# Tuning a nanobody against a LAGLIDADG domain protein

The surface this nanobody covers consists mainly of strands, an adjoining charged loop and one side of a helix. It belongs to a bacterial homing endonuclease LAGLIDADG domain-containing protein. Every structure and binding outcome here is computed, and none has been measured.

Target sequence: MDAFLSKEAFQMLLALSLISSTSNSDGLLIGHKRGHRFFVEKIFSSSKGFFPSLKKYYALNQAFDKKILGFFSFQTDDKKVKKILAPFAYGKLFLQININKQKKMAFKSYIIDYEKEFFLSHIQLKSTK

Starting nanobody: QVQLQESGGGLVQPGGSLRLSCAASGSISSIRVLGWYRQPPGKQREWVATITQGGRTNYADSVKGRFAISRDNAKNTVYLQMNDLKPEDTAVYYCNAMPRTLESWGQGTQVTVSS

Co-folded model of the target and the binder:
């Protein structure tokens, strides 16, 4: 199981990285699955963490035809991660993004996994140039 | 806050094998994810392999079928068996422990694959 970041999604994340703030550093990954791979096609940034509330997450997922693949953050902390270590997010993707001094994005990619409790499990991320 | 110590690195010819070890200062039996990362010369640190508390393994495509991660909870040790080594496997290899969200890292061990 792995994830593929489309050129379009990569460019949207890059644009966010140039204007990032705590209110705009998080959001949703939108796309589809084929076999054992997530295809991230778009992102949806949020001013209130990954999503405003769980009720609104379900409404957004319905509005996106159940194509919410997961979450991303440029400014990850334990409080944010704990919000997605829960049943609703099981099997969803999480992209942790850091920006180095050369303005290049570095990714850590995870699945929200479960073994007696929820945790982050690594997966490989691939991208198009 | 477990402390991690890697060993078993060295110089090996292409096609050779090495077994890396990572000794933990405390119990690893409750740690959700244990893994190996590597940092090739001039490149960012990259994920290599993970093993969950339940024994499920996952590998980067570049090492799948050649590397095997394992854990010995009785010895508080994580292993990386590296077979059919290639020059592109040259890197500093780091052991990693993630109980939930906070990571602990070893100091690294150098692996050099060269003729």
């Amino acid at each position: 199981m792995d994830a593929f970041l489309s050129k379009e999604a990569f460019q949207m994340l890059l644009a966010l990285s140039l204007i990032s703030s705590t209110s705009n550093s998080d959001g949703l990954l939108i796309g589809h699955k084929r076999g054992h791979r997530f295809f991230v096609e778009k992102i949806f940034s949020s001013s209130k963490g990954f999503f405003p509330s769980l009720k609104k997450y379900y409404a957004l997922n319905q509005a996106f035809d159940k194509k919410i693949l997961g979450f991303f953050s440029f400014q990850t902390d334990d409080k944010k991660v704990k919000k997605i270590l829960a049943p609703f997010a099981y099997g969803k993707l999480f992209l942790q993004i850091n920006i180095n001094k050369q303005k290049k994005m570095a990714f850590k990619s995870y699945i929200i996994d479960y073994e007696k409790e929820f945790f982050l499990s690594h997966i490989q991320l691939k991208s198009t140039k | 806050q477990v402390q991690l110590q890697e060993s078993g690195g060295g110089l090996v010819q292409p096609g050779g094998s090495l077994r890396l070890s990572c000794a933990a200062s405390g119990s690893i039996s409750s740690i959700r994810v244990l893994g190996w990362y590597r940092q090739p010369p001039g490149k960012q640190r990259e994920w290599v392999a993970t093993i969950t508390q339940g024994g499920r393994t996952n590998y980067a495509d570049s090492v799948k079928g050649r590397f095997a991660i394992s854990r010995d909870n009785a010895k508080n040790t994580v292993y990386l068996q590296m077979n059919d080594l290639k020059p592109e496997d040259t890197a500093v290899y780091y052991c990693n422990a993630m109980p939930r969200t906070l990571e602990s890292w070893g100091q690294g061990t150098q692996v050099t694959v060269s003729s």

Numbering runs sequentially along each chain, not by an antibody scheme. Mutations are always in the binder, whose three variable loops are CDR1, CDR2 and CDR3. Each design is made from the running best and compared with it.

## 1. V33A

Binder V33, in CDR1, rests against target F119. Should V33A be considered a predicted downgrade from the starting design?

No, it is a predicted upgrade and becomes the running best. Alanine only grazes F119. Binder R100 gains packing against target L85 and E117, while binder T50 loses its packing on target H122. The smaller side chain may let CDR3 settle closer.

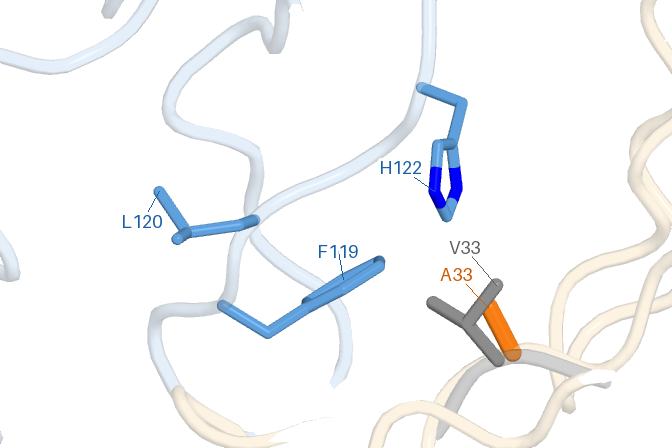
V33A is shown with the old side chain in gray, the new one in orange and target F119, L120 and H122 in blue. The close-ups each come from a single predicted structure, whose polar contacts are dashed; the text follows the consensus of the predictions, so the two can differ.

## 2. G54N/T101W

The backbone of binder G54, in CDR2, hydrogen-bonds to target E115. In CDR3, T101 hydrogen-bonds to target D78 and touches V81. Is G54N/T101W predicted to improve recognition of the target?

No, predicted recognition is about the same, and neither mutation is kept. Both hydrogen bonds persist. Asparagine adds packing on target E115, and tryptophan lies against target D78, V81 and L120. The added contacts may be worth little, or the mutations may offset each other.

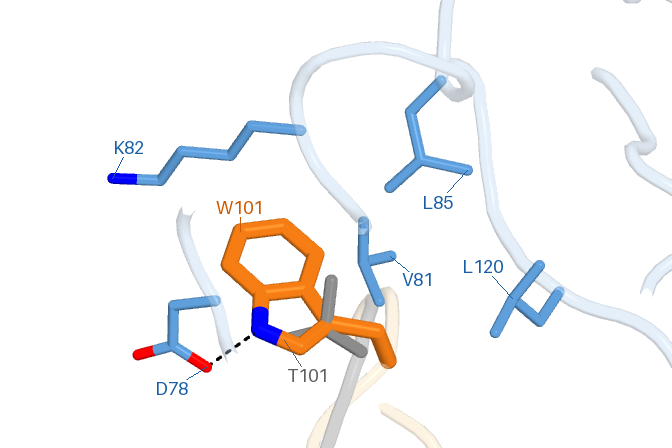
T101W is shown with target D78, V81, K82, L85 and L120.

## 3. E103Y

Binder E103, in CDR3, lies against target K108, forms a salt bridge with it and hydrogen-bonds to target Y110. Does E103Y make this a better binder in the model?

No, a far worse one, and it is discarded. The variant cannot be placed reliably on the target, so its contacts are unknown. Tyrosine lacks the charge that complements lysine, and its ring may be too bulky here.

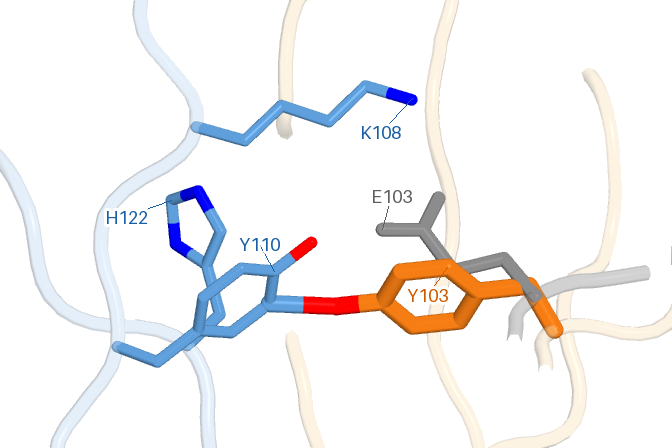
E103Y is shown with target K108, Y110 and H122.

## 4. N96T/P99L

In CDR3, N96 grazes target H122 and P99 has no lasting contact with the target. Assume N96T/P99L is introduced. Is binding predicted to drop?

No, it is predicted to rise, and both mutations are carried forward. Threonine makes no consistent contact, and leucine only brushes target E117, so the contacts do not explain the gain. Either mutation might alter the loop's shape or flexibility.

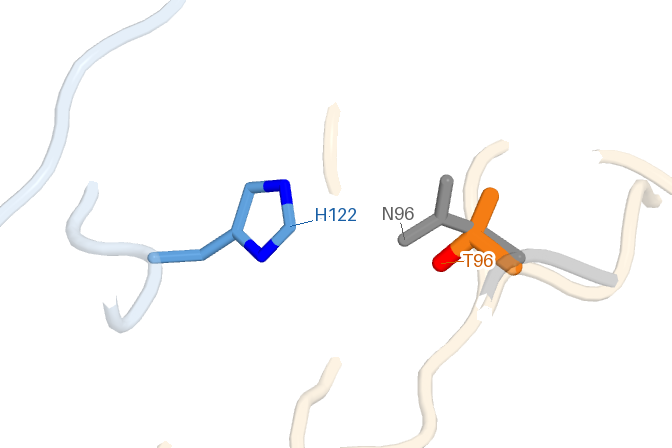
N96T is shown with target H122.

## 5. T52D/R100F

Binder T52, in CDR2, hydrogen-bonds to target E115 and packs against it and F119. In CDR3, R100 touches target L85, forms a salt bridge with E117 and hydrogen-bonds to the target backbone at F118 and L120. Relative to the running best, is T52D/R100F predicted to be a tighter or a looser binder?

Much looser, so the pair is dropped. No dependable complex emerges. Aspartate would bring a negative charge beside target E115, and phenylalanine cannot reproduce arginine's salt bridge. Either could be responsible.

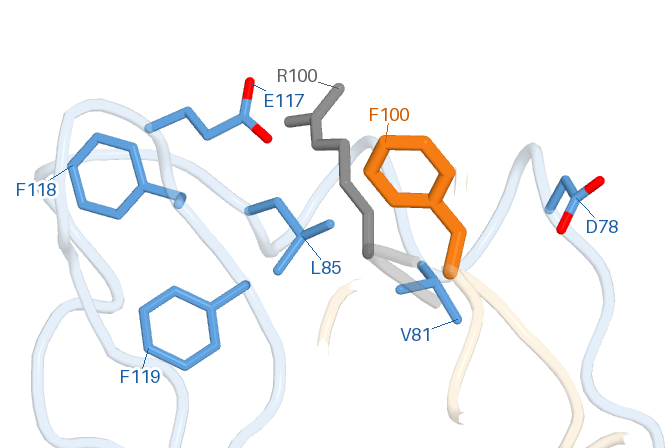
R100F is shown with target D78, V81, L85, E117, F118 and F119.

## 6. G54N/T96N

Binder G54 bonds to target E115 through its backbone, while binder T96 has no regular partner on the target. If you tried G54N/T96N, what outcome for binding would you anticipate?

A decline is predicted, and the running best stands. N54 keeps the backbone bond and adds packing on E115, N96 makes no lasting contact, and framework W47 loses its packing on target I123. Since design 2 also contains G54N and stays level, undoing T96 is a plausible cause, though it is not isolated.

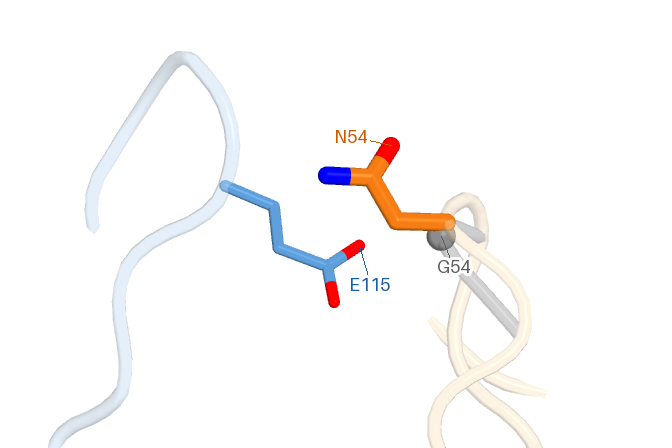
G54N is shown with target E115.

## 7. R32N/R56P

Binder R32, in CDR1, lies against target E117 and F119 and forms a salt bridge with the glutamate. In CDR2, R56 forms salt bridges with target D113 and E115. Should R32N/R56P be considered a predicted downgrade?

Yes, a large one, and it is set aside. Asparagine hydrogen-bonds to E117 and still touches F119, but proline hardly reaches E115. Binder T52 also loses its packing on E115, and binder R100 its bond to the backbone of target F118. Removing positive charges from this acidic patch probably hurts, and proline may also distort CDR2.

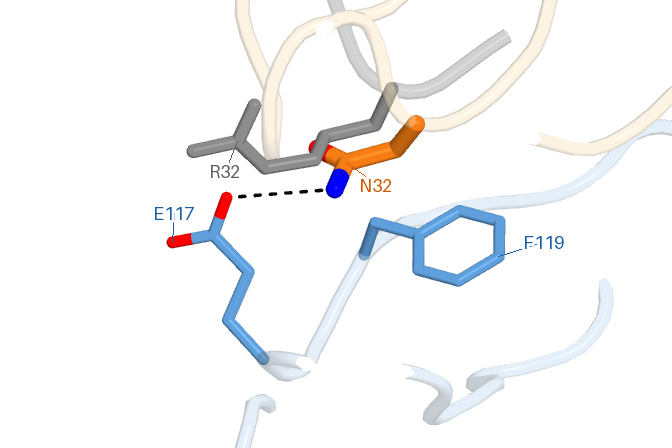
R32N is shown with target E117 and F119.

## 8. T52S/L99P

Binder T52 hydrogen-bonds to target E115 and rests against it and F119, while binder L99 brushes target E117. Is T52S/L99P expected to improve recognition?

No, predicted recognition worsens sharply, and neither mutation is kept. Serine retains the hydrogen bond and the F119 contact but no longer packs against E115. Proline has no lasting contact. Although binder T50, R56 and T101 gain contacts, binder R100 loses its bonds to the target backbone at F118 and L120. Proline may pull its neighbor out of line, but the loss of threonine's methyl group could also matter.

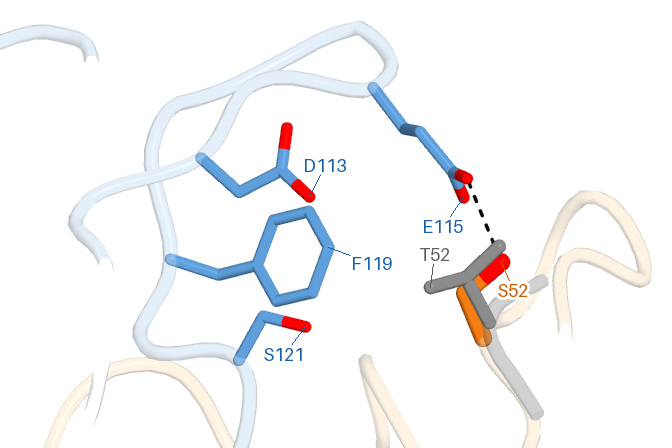
T52S is shown with target D113, E115, F119 and S121.

## 9. Y59R

Binder Y59, in CDR2, makes only glancing contact with target Q124. Does Y59R make this a better binder in the model?

No, it is essentially no different, and tyrosine stays. Arginine finds no stable partner, which suggests that this position lies at the margin of the interface.

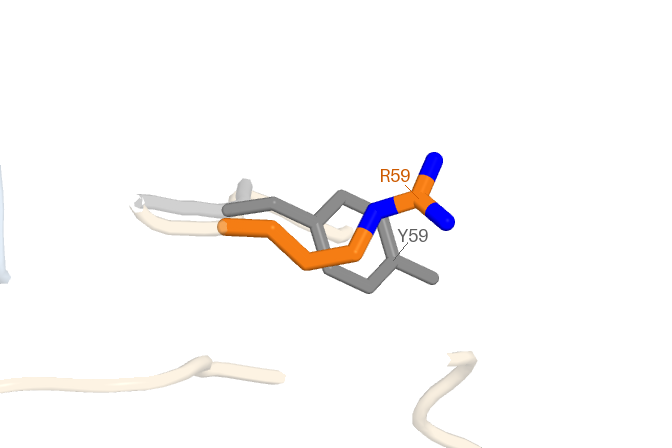
Y59R is shown with no target residue near enough to draw.

## 10. R32Y

Binder R32 packs against target E117 and F119 and pairs with the glutamate's charge. Assume R32Y is introduced. Is binding predicted to drop?

Yes, it is predicted to drop, so arginine stays. Tyrosine touches both residues but cannot form the salt bridge, and binder R100 loses its own bridge to E117. Packing alone apparently cannot replace positive charge here.

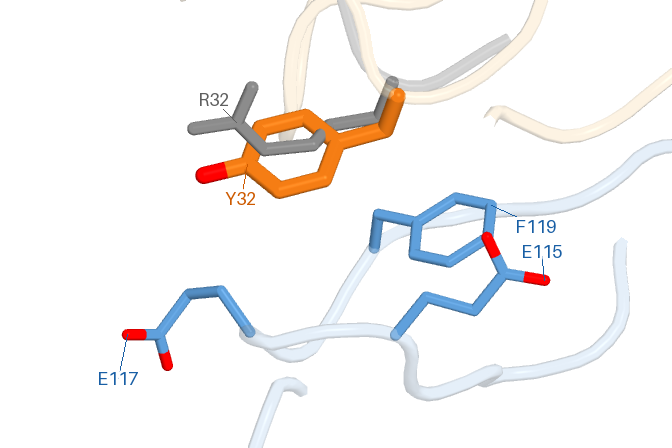
R32Y is shown with target E115, E117 and F119.

## 11. G54N/E103Q

Binder G54 makes its backbone bond to target E115. Binder E103 forms a salt bridge with target K108 and hydrogen-bonds to Y110 and H122. Relative to the running best, is G54N/E103Q predicted to be tighter or looser?

Far looser, and it is discarded. The model settles on no reliable binding arrangement. Glutamine has about the size of glutamate but no charge, so this result and design 3 together suggest that the charge matters. G54N may share the blame.

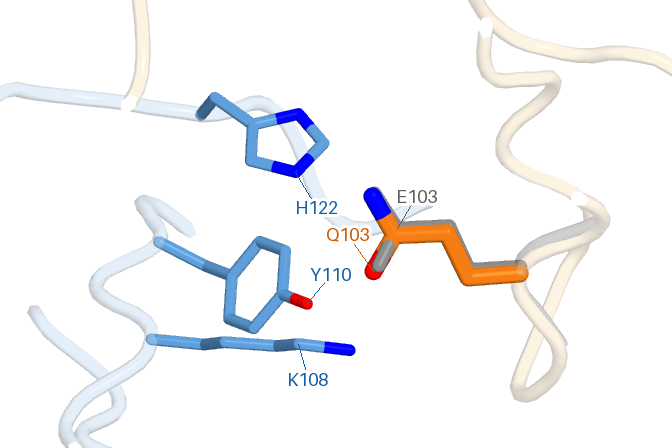
E103Q is laid onto the earlier design's pose, with target K108, Y110 and H122.

## 12. N58G/M98W

In CDR2, N58 lightly touches target M1, H122 and I123. In CDR3, M98 nestles against target Y110 and L120. If you tried N58G/M98W, what would you anticipate for binding?

A steep decline is predicted, and the running best is unchanged. There is no trustworthy complex to inspect. Rigid tryptophan may not fit where flexible methionine does, and glycine may loosen CDR2.

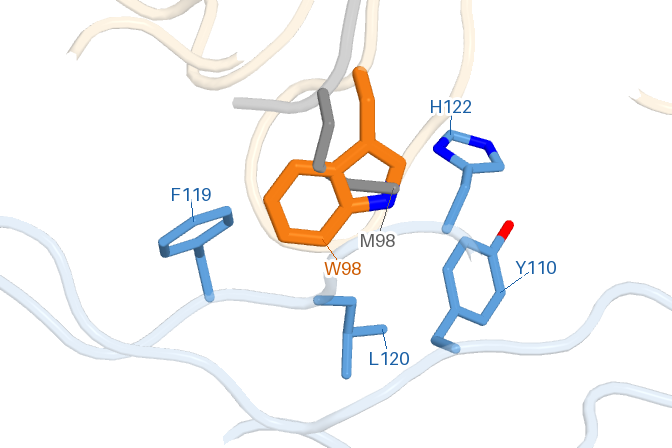
M98W is shown with target Y110, F119, L120 and H122.

## 13. M98F/L102G

Binder M98 sits against target Y110 and L120, and L102, also in CDR3, grazes target D78. Should M98F/L102G be considered a predicted downgrade?

Yes, a large one, and it is not kept. Again the binder's placement is uncertain. A second poor result with an aromatic residue at position 98 suggests that rings fit badly there. However, both designs also introduce a glycine, which could itself unsettle a loop.

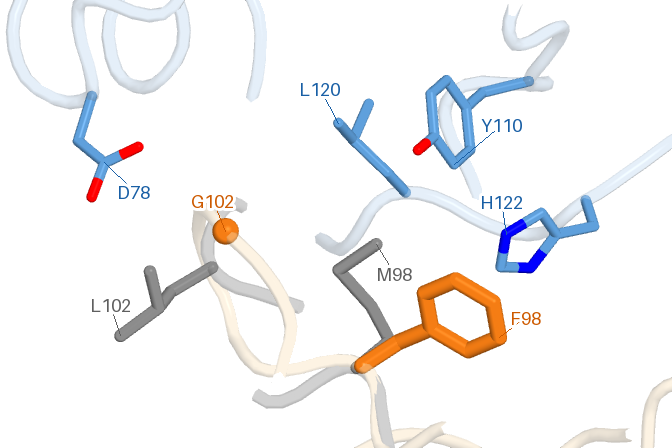
M98F/L102G is laid onto the earlier design's pose, with target D78, Y110, L120 and H122.

## 14. L99V/T101W

Binder L99 brushes target E117, while binder T101 hydrogen-bonds to target D78 and touches V81. Is L99V/T101W predicted to improve recognition?

Yes, predicted recognition improves, and this becomes the running best. Valine has no consistent contact. Tryptophan keeps the hydrogen bond and spreads across target D78, V81, K82, L85 and L120, although binder E103 loses its bond to target Y110. The broad ring plausibly covers nonpolar surface that threonine cannot reach. Still, T101W brings no net gain alongside G54N in design 2, so valine or the surrounding loop may contribute.

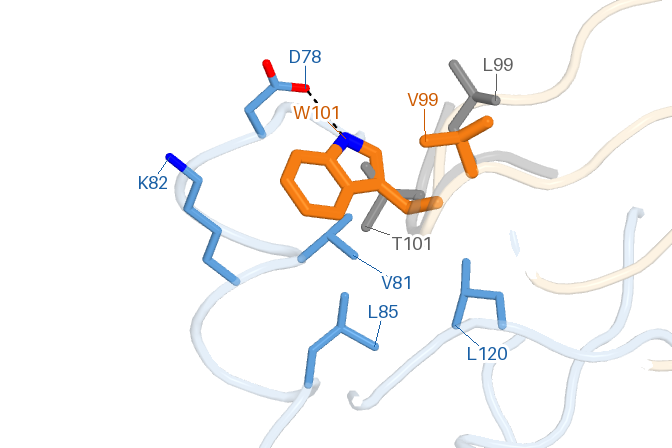
L99V/T101W is shown with target D78, V81, K82, L85 and L120.

## 15. T52V/L102S

Binder T52 hydrogen-bonds to target E115 and rests on F119, and binder L102 just reaches target D78. Does T52V/L102S make this a better binder in the model?

No, a worse one, and it is dropped. Valine packs against E115 and F119 without the hydrogen bond, and serine has no lasting contact. Binder R32 and Q53 gain packing, but E115 loses its bond to the Q53 backbone and its packing with binder R56. Valine resembles threonine in shape, so the missing hydroxyl is a likely cause, though L102S cannot be excluded.

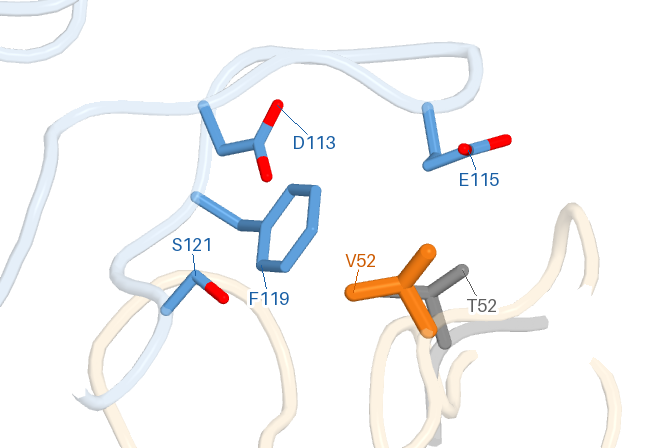
T52V is shown with target D113, E115, F119 and S121.

## 16. R32Y

In the running best, which now carries V99 and W101, R32 still touches target F119 and forms a salt bridge with E117. Assume R32Y is introduced here. Is binding predicted to drop?

Yes, a drop is predicted, and arginine is retained. Tyrosine keeps the packing without the salt bridge, and binder R100 loses its packing on target L85 and E117. The same outcome in two backgrounds strengthens the inference that this position favors positive charge.

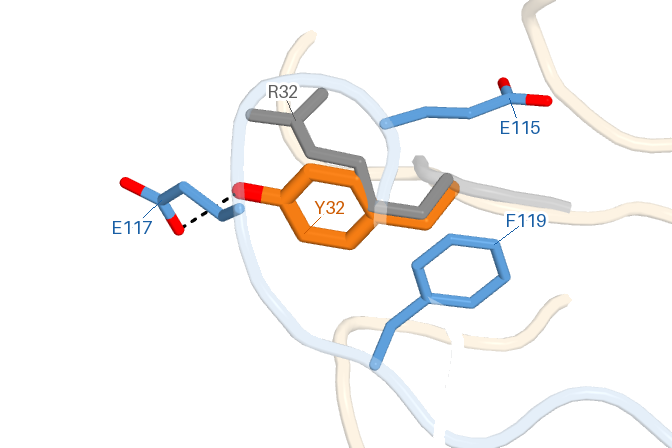
R32Y is shown with target E115, E117 and F119.

## The overall best

Design 14 is the overall best, differing from the start by V33A/N96T/P99V/T101W. It is predicted to bind far better than the starting nanobody, and its interface is modelled with confidence.

Final sequence: QVQLQESGGGLVQPGGSLRLSCAASGSISSIRALGWYRQPPGKQREWVATITQGGRTNYADSVKGRFAISRDNAKNTVYLQMNDLKPEDTAVYYCTAMVRWLESWGQGTQVTVSS

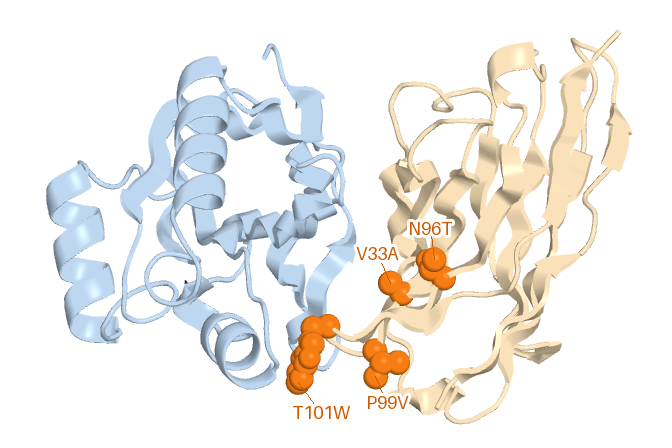
The whole final complex is shown with the target in pale blue, the binder in pale orange and the side chains that differ from the start as orange spheres.

## What this target wants from a binder

At the target's acidic D113, E115 and E117, the predictions favor positive charges and hydrogen-bond donors, supplied by binder R32, R56, R100 and T52. Of these, only R32 is tested alone. Binder R100 also bonds to the target backbone, while framework Y37 and W47 cover the area around target H122.

In CDR3, the favored combination has flexible, nonpolar M98 against target Y110 and L120, broad W101 against the helix, and threonine and valine at 96 and 99. Glutamate is favored at 103, although its steady contact in the final model is with target H122 rather than K108. In CDR1, small alanine is preferred to valine at 33.

The predictions argue most directly against tyrosine at binder positions 32 and 103. Paired mutations also advise, less certainly, against replacing T52 or R100, neutralizing E103, or placing aromatic rings at 98, proline at 56 or 99, or glycine at 58 or 102.